# Minibinder variants against the tRNA nucleotidyltransferase of Euzebya pacifica

Target sequence: MHDIGKPDTGRFDGTDVTFRHHEQVGEQIVRDLLPAMGCTDPVLTDRVARTVGLSGRYKADGPGAAEVWSDSAVRRFVRDCGGLEGQGSVLDLVLDLAFADCTSRHPHKVWANESQVQSLTDRIGLLADGDARAAERADLDGQAVMDLLGIGPGPQVGRALAALLAAKRANGGPLPDPEAWLTGWWADTAAAA

Starting minibinder: SIKERLFNIFFTVYRVLKKFFSEEEMQIFMPLMVDFLKKLLKENGVDLDDDEIKDFMDRLKNL

In silico complex, binder last:
């Protein structure tokens, strides 16, 4: 299909394209400015440029845009910032700068911006905690559970793995004897049945 | 406006640079930033007068 009356350069909604072009201009300014200022470290230049370029992402589609992001959009934002690298990371700096980034003279707009960024920061933490919990593993794998209990594949293996993981979390680390723990749990579960 | 949008981009650049560079280095960088701002605004059809440049620099110093 041919683009009627417009080049293929992305001139659909000119206002939106122009705004995003100006947001990307900050990244290019950094990449031109730092060498002119004597900075030749490409790692530092990339970190500065990425921090500038990503600082407005949370409101790129308008006020409050990040409040309605999907979980996958939040995760993409975190990945684009270089991940959860801790204090002083690109993500940390982007969120800190976004929190204080409102230049409006209207107090209600300042408060709304701060609340929006705080909500995003909290949501990043909740998703990271949930992902970390989902990635945790029990002290035994499914094959070890089946071998120890003499059972085949099925929902009881999943329940046993969940119980082992819960016990690991309650212990604050690996169980001292996960096989003995599992055998005791299995006996108790079979007695209640 | 385009002028205020570009001012805000340069304020962001300045605020980020302050996380990485000393105050003394930032003072050296400021004239270069003004030159880049003037060039980019001119490419977008905006000429800054001396009062507007002073206003930008005053606002930048108060970040």
């Amino acid at each position: 299909m041919h683009d009627i009356g417009k080049p293929d350069t992305g001139r659909f909604d000119g206002t939106d394209v122009t705004f995003r072009h100006h947001e990307q201009v900050g990244e290019q300014i950094v990449r031109d400015l730092l060498p002119a200022m004597g900075c030749t470290d490409p790692v530092l230049t990339d970190r500065v440029a990425r921090t500038v370029g990503l600082s407005g992402r949370y409101k790129a589609d308008g006020p409050g845009a990040a409040e309605v992001w999907s979980d996958s959009a939040v995760r993409r934002f975190v990945r684009d910032c270089g991940g959860l690298e801790g204090q002083g990371s690109v993500l940390d700096l982007v969120l800190d700068l976004a929190f204080a980034d409102c230049t409006s003279r209207h107090p209600h707009k300042v408060w709304a911006n701060e609340s929006q960024v705080q909500s995003l920061t909290d949501r990043i933490g909740l998703l990271a905690d949930g992902d970390a919990r989902a990635a945790e593993r029990a002290d035994l794998d499914g094959q070890a559970v089946m071998d120890l209990l003499g059972i085949g594949p099925g929902p009881q293996v999943g329940r046993a793995l969940a119980a082992l993981l819960a016990a690991k979390r309650a212990n604050g680390g690996p169980l001292p004897d996960p096989e003995a723990w599992l055998t005791g749990w299995w006996a108790d579960t079979a007695a209640a049945a | 406006s385009i002028k205020e949008r570009l001012f805000n981009i340069f304020f962001t650049v300045y605020r980020v640079l302050k996380k990485f560079f000393s105050e003394e280095e930032m003072q050296i960088f400021m004239p270069l930033m003004v030159d880049f701002l003037k060039k980019l605004l001119k490419e977008n059809g905006v000429d800054l007068d001396d009062d507007e440049i002073k206003d930008f620099m005053d606002r930048l110093k108060n970040l």

All structures and effects on binding described here came from computational prediction, not from laboratory tests.

## I to N at position 2 and V to A at position 16

Had N2 and A16 been introduced, binding would probably have been essentially unchanged, so the starting design remained the parent. Binder N2 only grazed target V17. In the binder's first helix, A16 kept the contact with target L97 but lost T51 and V52, suggesting that a smaller nonpolar residue was tolerable.

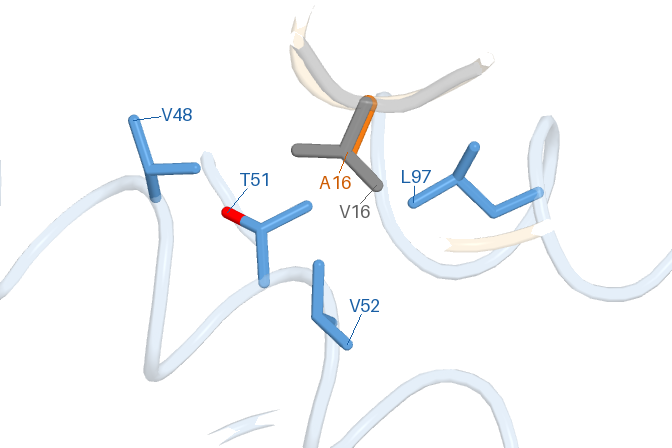
V to A at binder position 16 near target V48, T51, V52 and L97, with the old side chain gray, the new one orange and target residues blue. Each close-up shows one of several predicted models, with close polar atoms joined by dashes; only those that persist from model to model count as bonds in the text.

## R to L at position 5 and V to S at position 16

This pair was predicted to be strongly unfavorable for binding and was dropped. Binder L5 retained target F19 and added H22, but S16 only skimmed valine's former partners, and binder K19 lost its salt bridge to target D96. A hydroxyl may have suited this largely nonpolar patch poorly, although neither mutation was tested alone.

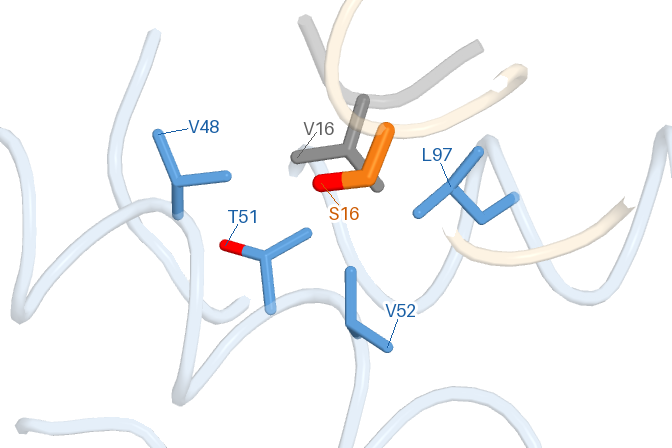
V to S at binder position 16, with target V48, T51, V52 and L97.

## L to Y at position 6 and V to N at position 16

The binder bearing Y6 and N16 was modelled to engage the target far less tightly than the parent, and was discarded. Y6 and N16 formed hydrogen bonds to target H21 and S55, respectively, but the binder moved and again lost the salt bridge to target D96. The new bonds may not have repaid the cost of burying a polar amide.

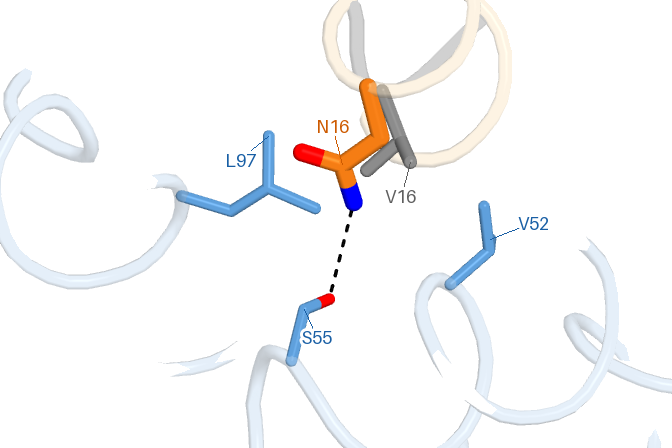
V to N at binder position 16, with the old binder overlaid on the new pose and target V52, S55 and L97.

## N to Y at position 8

With Y8, binding would probably have stayed about the same, and the parent was kept. Binder N8 had no steady partner, whereas tyrosine formed a hydrogen bond to target D101, perhaps merely replacing bonds to water.

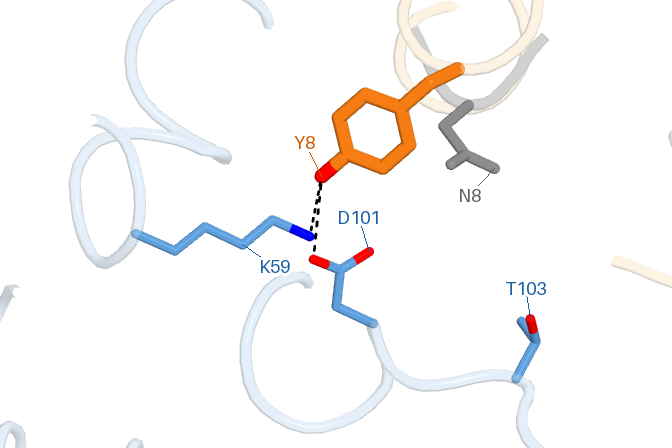
N to Y at binder position 8, with target K59, D101 and T103.

## L to F at position 6 and F to M at position 21

These mutations were computed to be highly unfavorable for binding and were not retained. Binder F6 scarcely reached target V25. In the loop after the first helix, binder F21 had rested against target L34 and L44, while M21 only brushed L34. Losing the ring's broad nonpolar surface may have contributed.

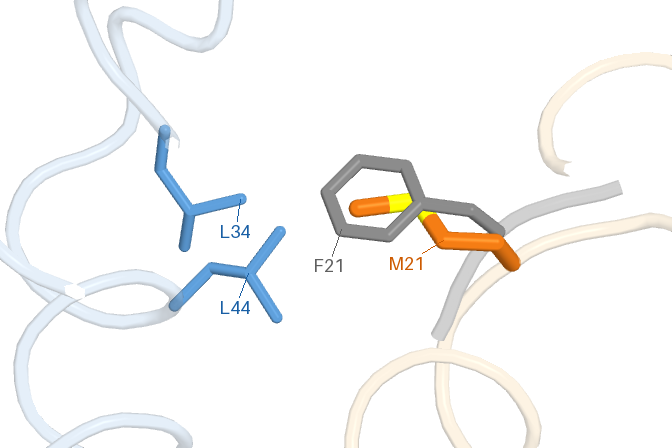
F to M at binder position 21, with target L34 and L44.

## I to L at position 2 and F to K at position 20

The variant carrying L2 and K20 was predicted to bind much less tightly than the parent, which stayed in place. Binder position 2 still lacked a steady contact. Binder F20 had nestled among target L44, V48 and L93, whereas K20 kept only L44 and approached the positive R47. Lost hydrophobic contact and charge repulsion plausibly explained the setback and the accompanying change in pose.

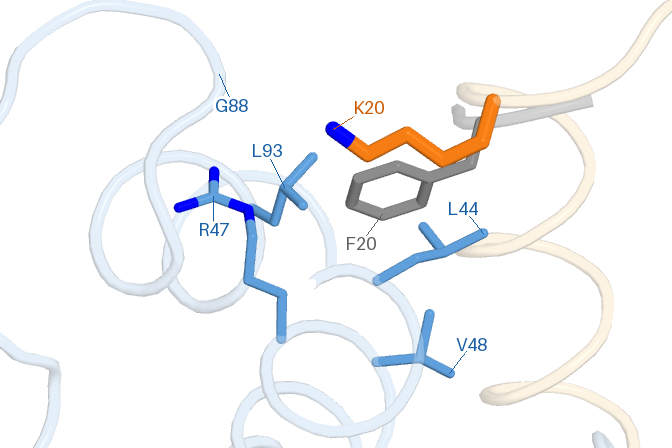
F to K at binder position 20, with target L44, R47, V48, G88 and L93.

## L to Y at position 32

Introducing Y32 would probably have left binding unaffected, and it was not adopted. In the binder's second helix, tyrosine lay against target M37 as leucine had, so the larger side chain found no new partner.

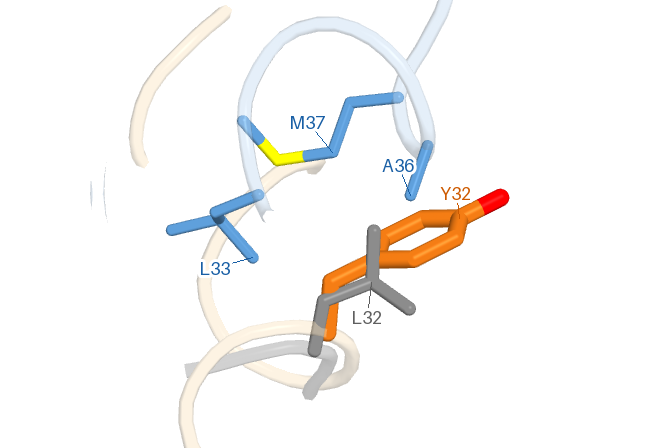
L to Y at binder position 32, with target L33, A36 and M37.

## R to Y at position 15 and F to I at position 29

This combination was predicted to be unfavorable for binding and was set aside. Binder R15 had made a salt bridge with target D101 and hydrogen bonds to the backbone of L97 and A100. Y15 instead hydrogen-bonded to target D96 and leaned on L97 and A100. Binder I29 still touched target M37, but the binder shifted, and either mutation could have been responsible.

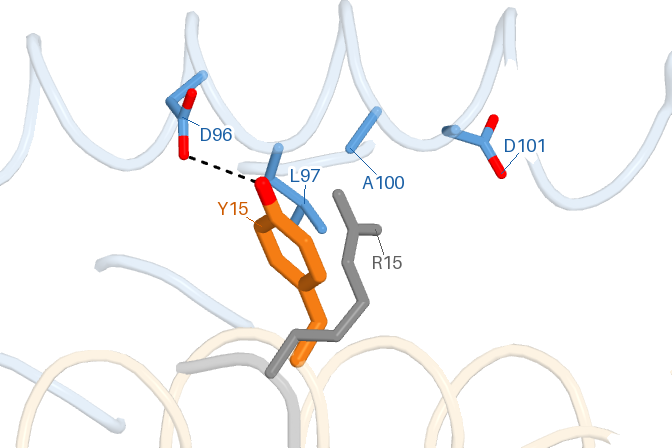
R to Y at binder position 15, with target D96, L97, A100 and D101.

## F to M at position 21 and F to M at position 29

The binder with M21 and M29 was expected to engage the target less tightly than the parent, and was dropped. M21 abandoned target L34 and L44 for M37, which binder M29 also touched. Flexible methionines may have filled these sites less well than rigid rings.

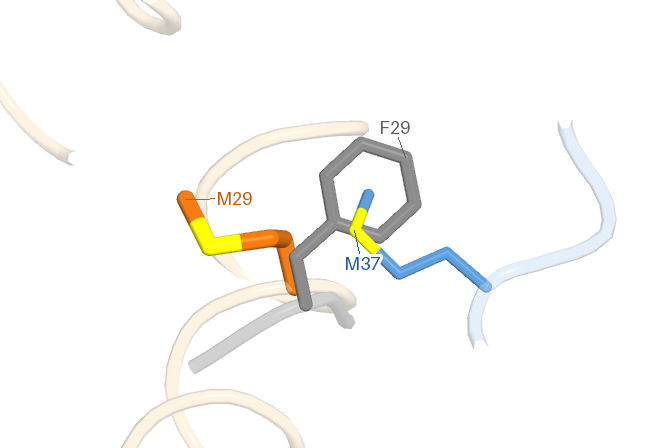
F to M at binder position 29, with target M37.

## F to Y at position 21

Had Y21 been installed, binding would probably have changed little, so the parent stood. The binder settled differently, with Y21 keeping target L44 and trading L34 for C39. Together with the methionine variants, this suggested a preference for an aromatic ring.

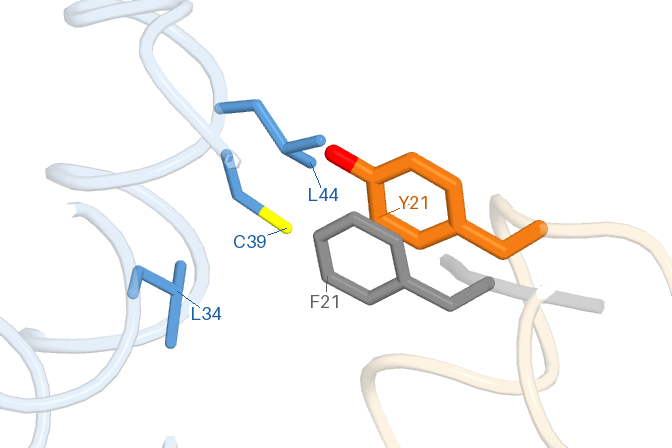
F to Y at binder position 21, with target L34, C39 and L44.

## V to I at position 13

This mutation was predicted to be favorable for binding, and the variant became the parent. Binder I13, in the first helix, kept target V30 and V52 and exchanged I29 for L33. As the pose adjusted, binder I9, T12 and L17 gained contacts with target I29, V52 and V48, respectively. The extra carbon may have seated the helix better against this hydrophobic surface.

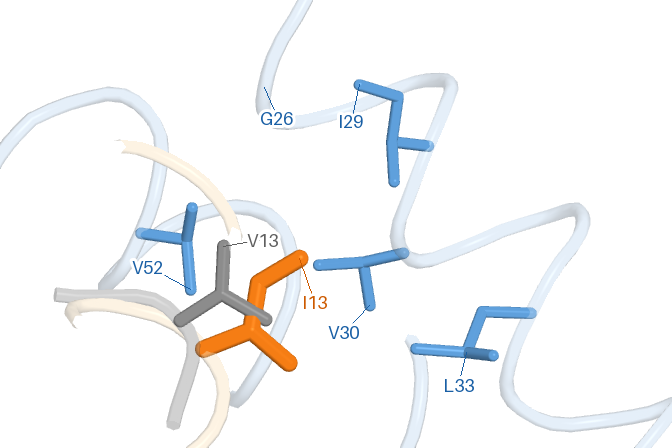
V to I at binder position 13, with target G26, I29, V30, L33 and V52.

## I to L at position 9 and L to D at position 17

The binder bearing L9 and D17 was modelled to hold the target less tightly than the I13 parent, and was discarded. L9 kept target G26 and I29 and added H22, while D17 largely lost leucine's contact with target V48. The binder moved, and its I13 lost target L33. A carboxylate beside nonpolar residues was the likelier, though untested, cause.

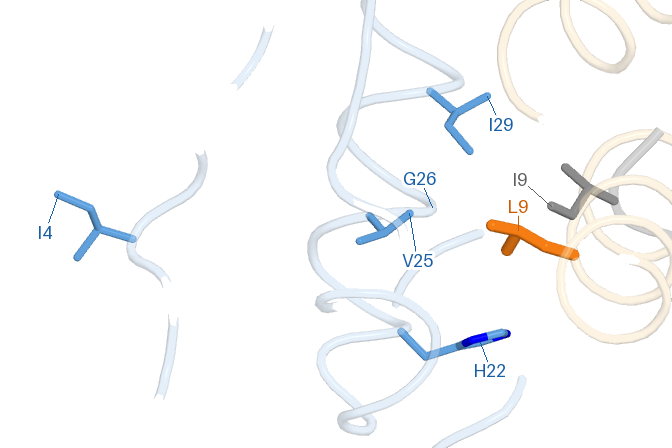
I to L at binder position 9, with target I4, H22, V25, G26 and I29.

## T to K at position 12 and R to Y at position 15

With K12 and Y15, binding would probably have improved, and both were carried into the new parent. Binder T12 had touched only target V52, whereas the longer K12 also reached L97 and T103 and hydrogen-bonded to S55. Binder Y15 gave up arginine's salt bridge to target D101, but hydrogen-bonded to D96 and covered L97 and A100. Since Y15 had also appeared in a variant predicted to be weaker, its value may have depended on the accompanying mutations.

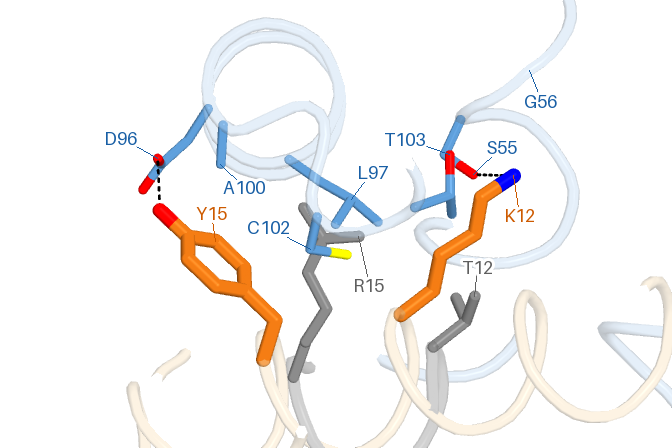
T to K at binder position 12 and R to Y at position 15, with target S55, G56, D96, L97, A100, C102 and T103.

## K to S at position 12

This mutation was computed to be neutral for binding, so the parent kept K12. Binder S12 touched only target L97, while binder Y15 gained target C102. Lysine's reach and hydrogen bond thus seemed dispensable, hinting that Y15 had contributed to the preceding gain.

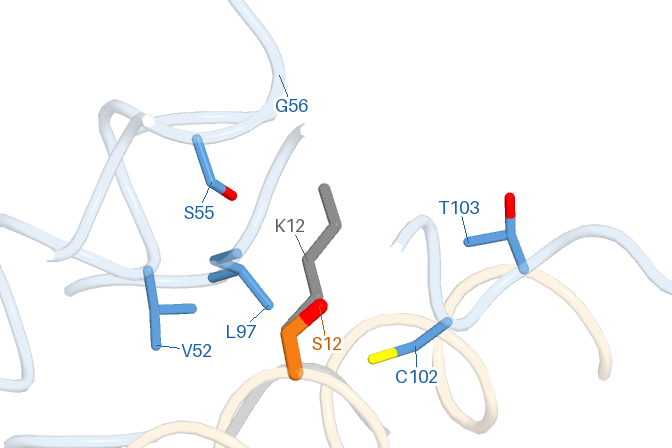
K to S at binder position 12, with target V52, S55, G56, L97, C102 and T103.

## L to F at position 32

The binder bearing F32 was predicted to engage the target about as tightly as the parent, which was retained. Like leucine and tyrosine, phenylalanine met only target M37.

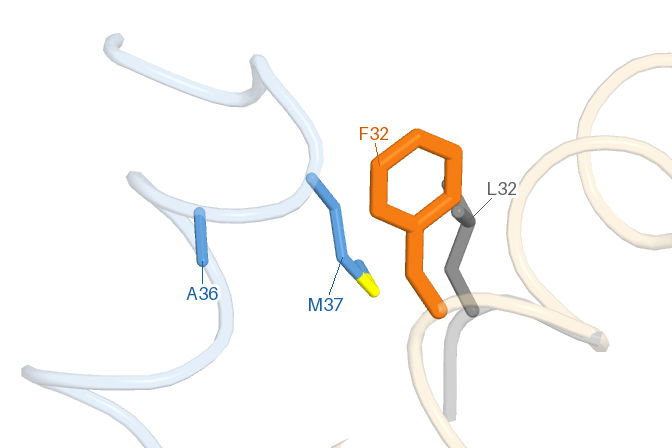
L to F at binder position 32, with target A36 and M37.

## Final design and the target's preferences

The best design combined V to I at position 13, T to K at position 12 and R to Y at position 15. It was predicted to bind far better than the starting design, with a confidently modelled interface.

Final sequence: SIKERLFNIFFKIYYVLKKFFSEEEMQIFMPLMVDFLKKLLKENGVDLDDDEIKDFMDRLKNL

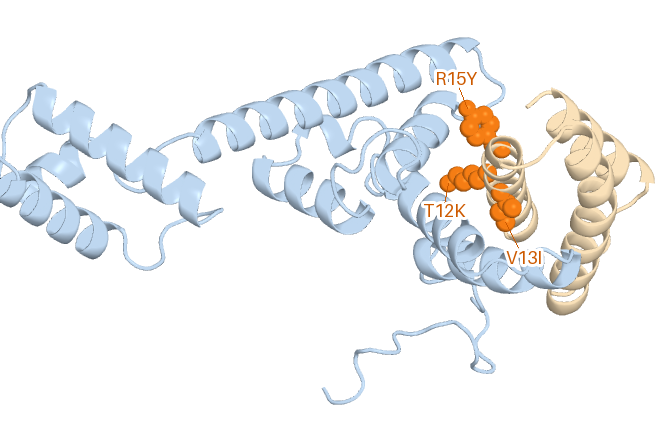
The final complex, with the target pale blue, the binder pale orange and side chains differing from the start as orange spheres.

The predictions favored a hydrophobic core with polar contacts at its edge. The binder's first helix carried much of the interface: isoleucine at 13 against target V30, L33 and V52, small nonpolar residues at 16, leucine at 17 against target V48, and phenylalanine at 20 against target L44 and L93. Aromatic rings appeared preferable at binder positions 21 and 29, near target L44 and M37, while position 32 accepted leucine or a ring. At the edge, binder Y15 and K19 engaged target D96, and position 12 tolerated lysine or serine.

The predictions argued against polar residues at binder position 16, aspartate at 17, lysine at 20 and replacing the rings at 21 or 29 with nonaromatic residues, although each was tested only alongside another mutation. An added hydrogen bond did not by itself ensure better predicted binding.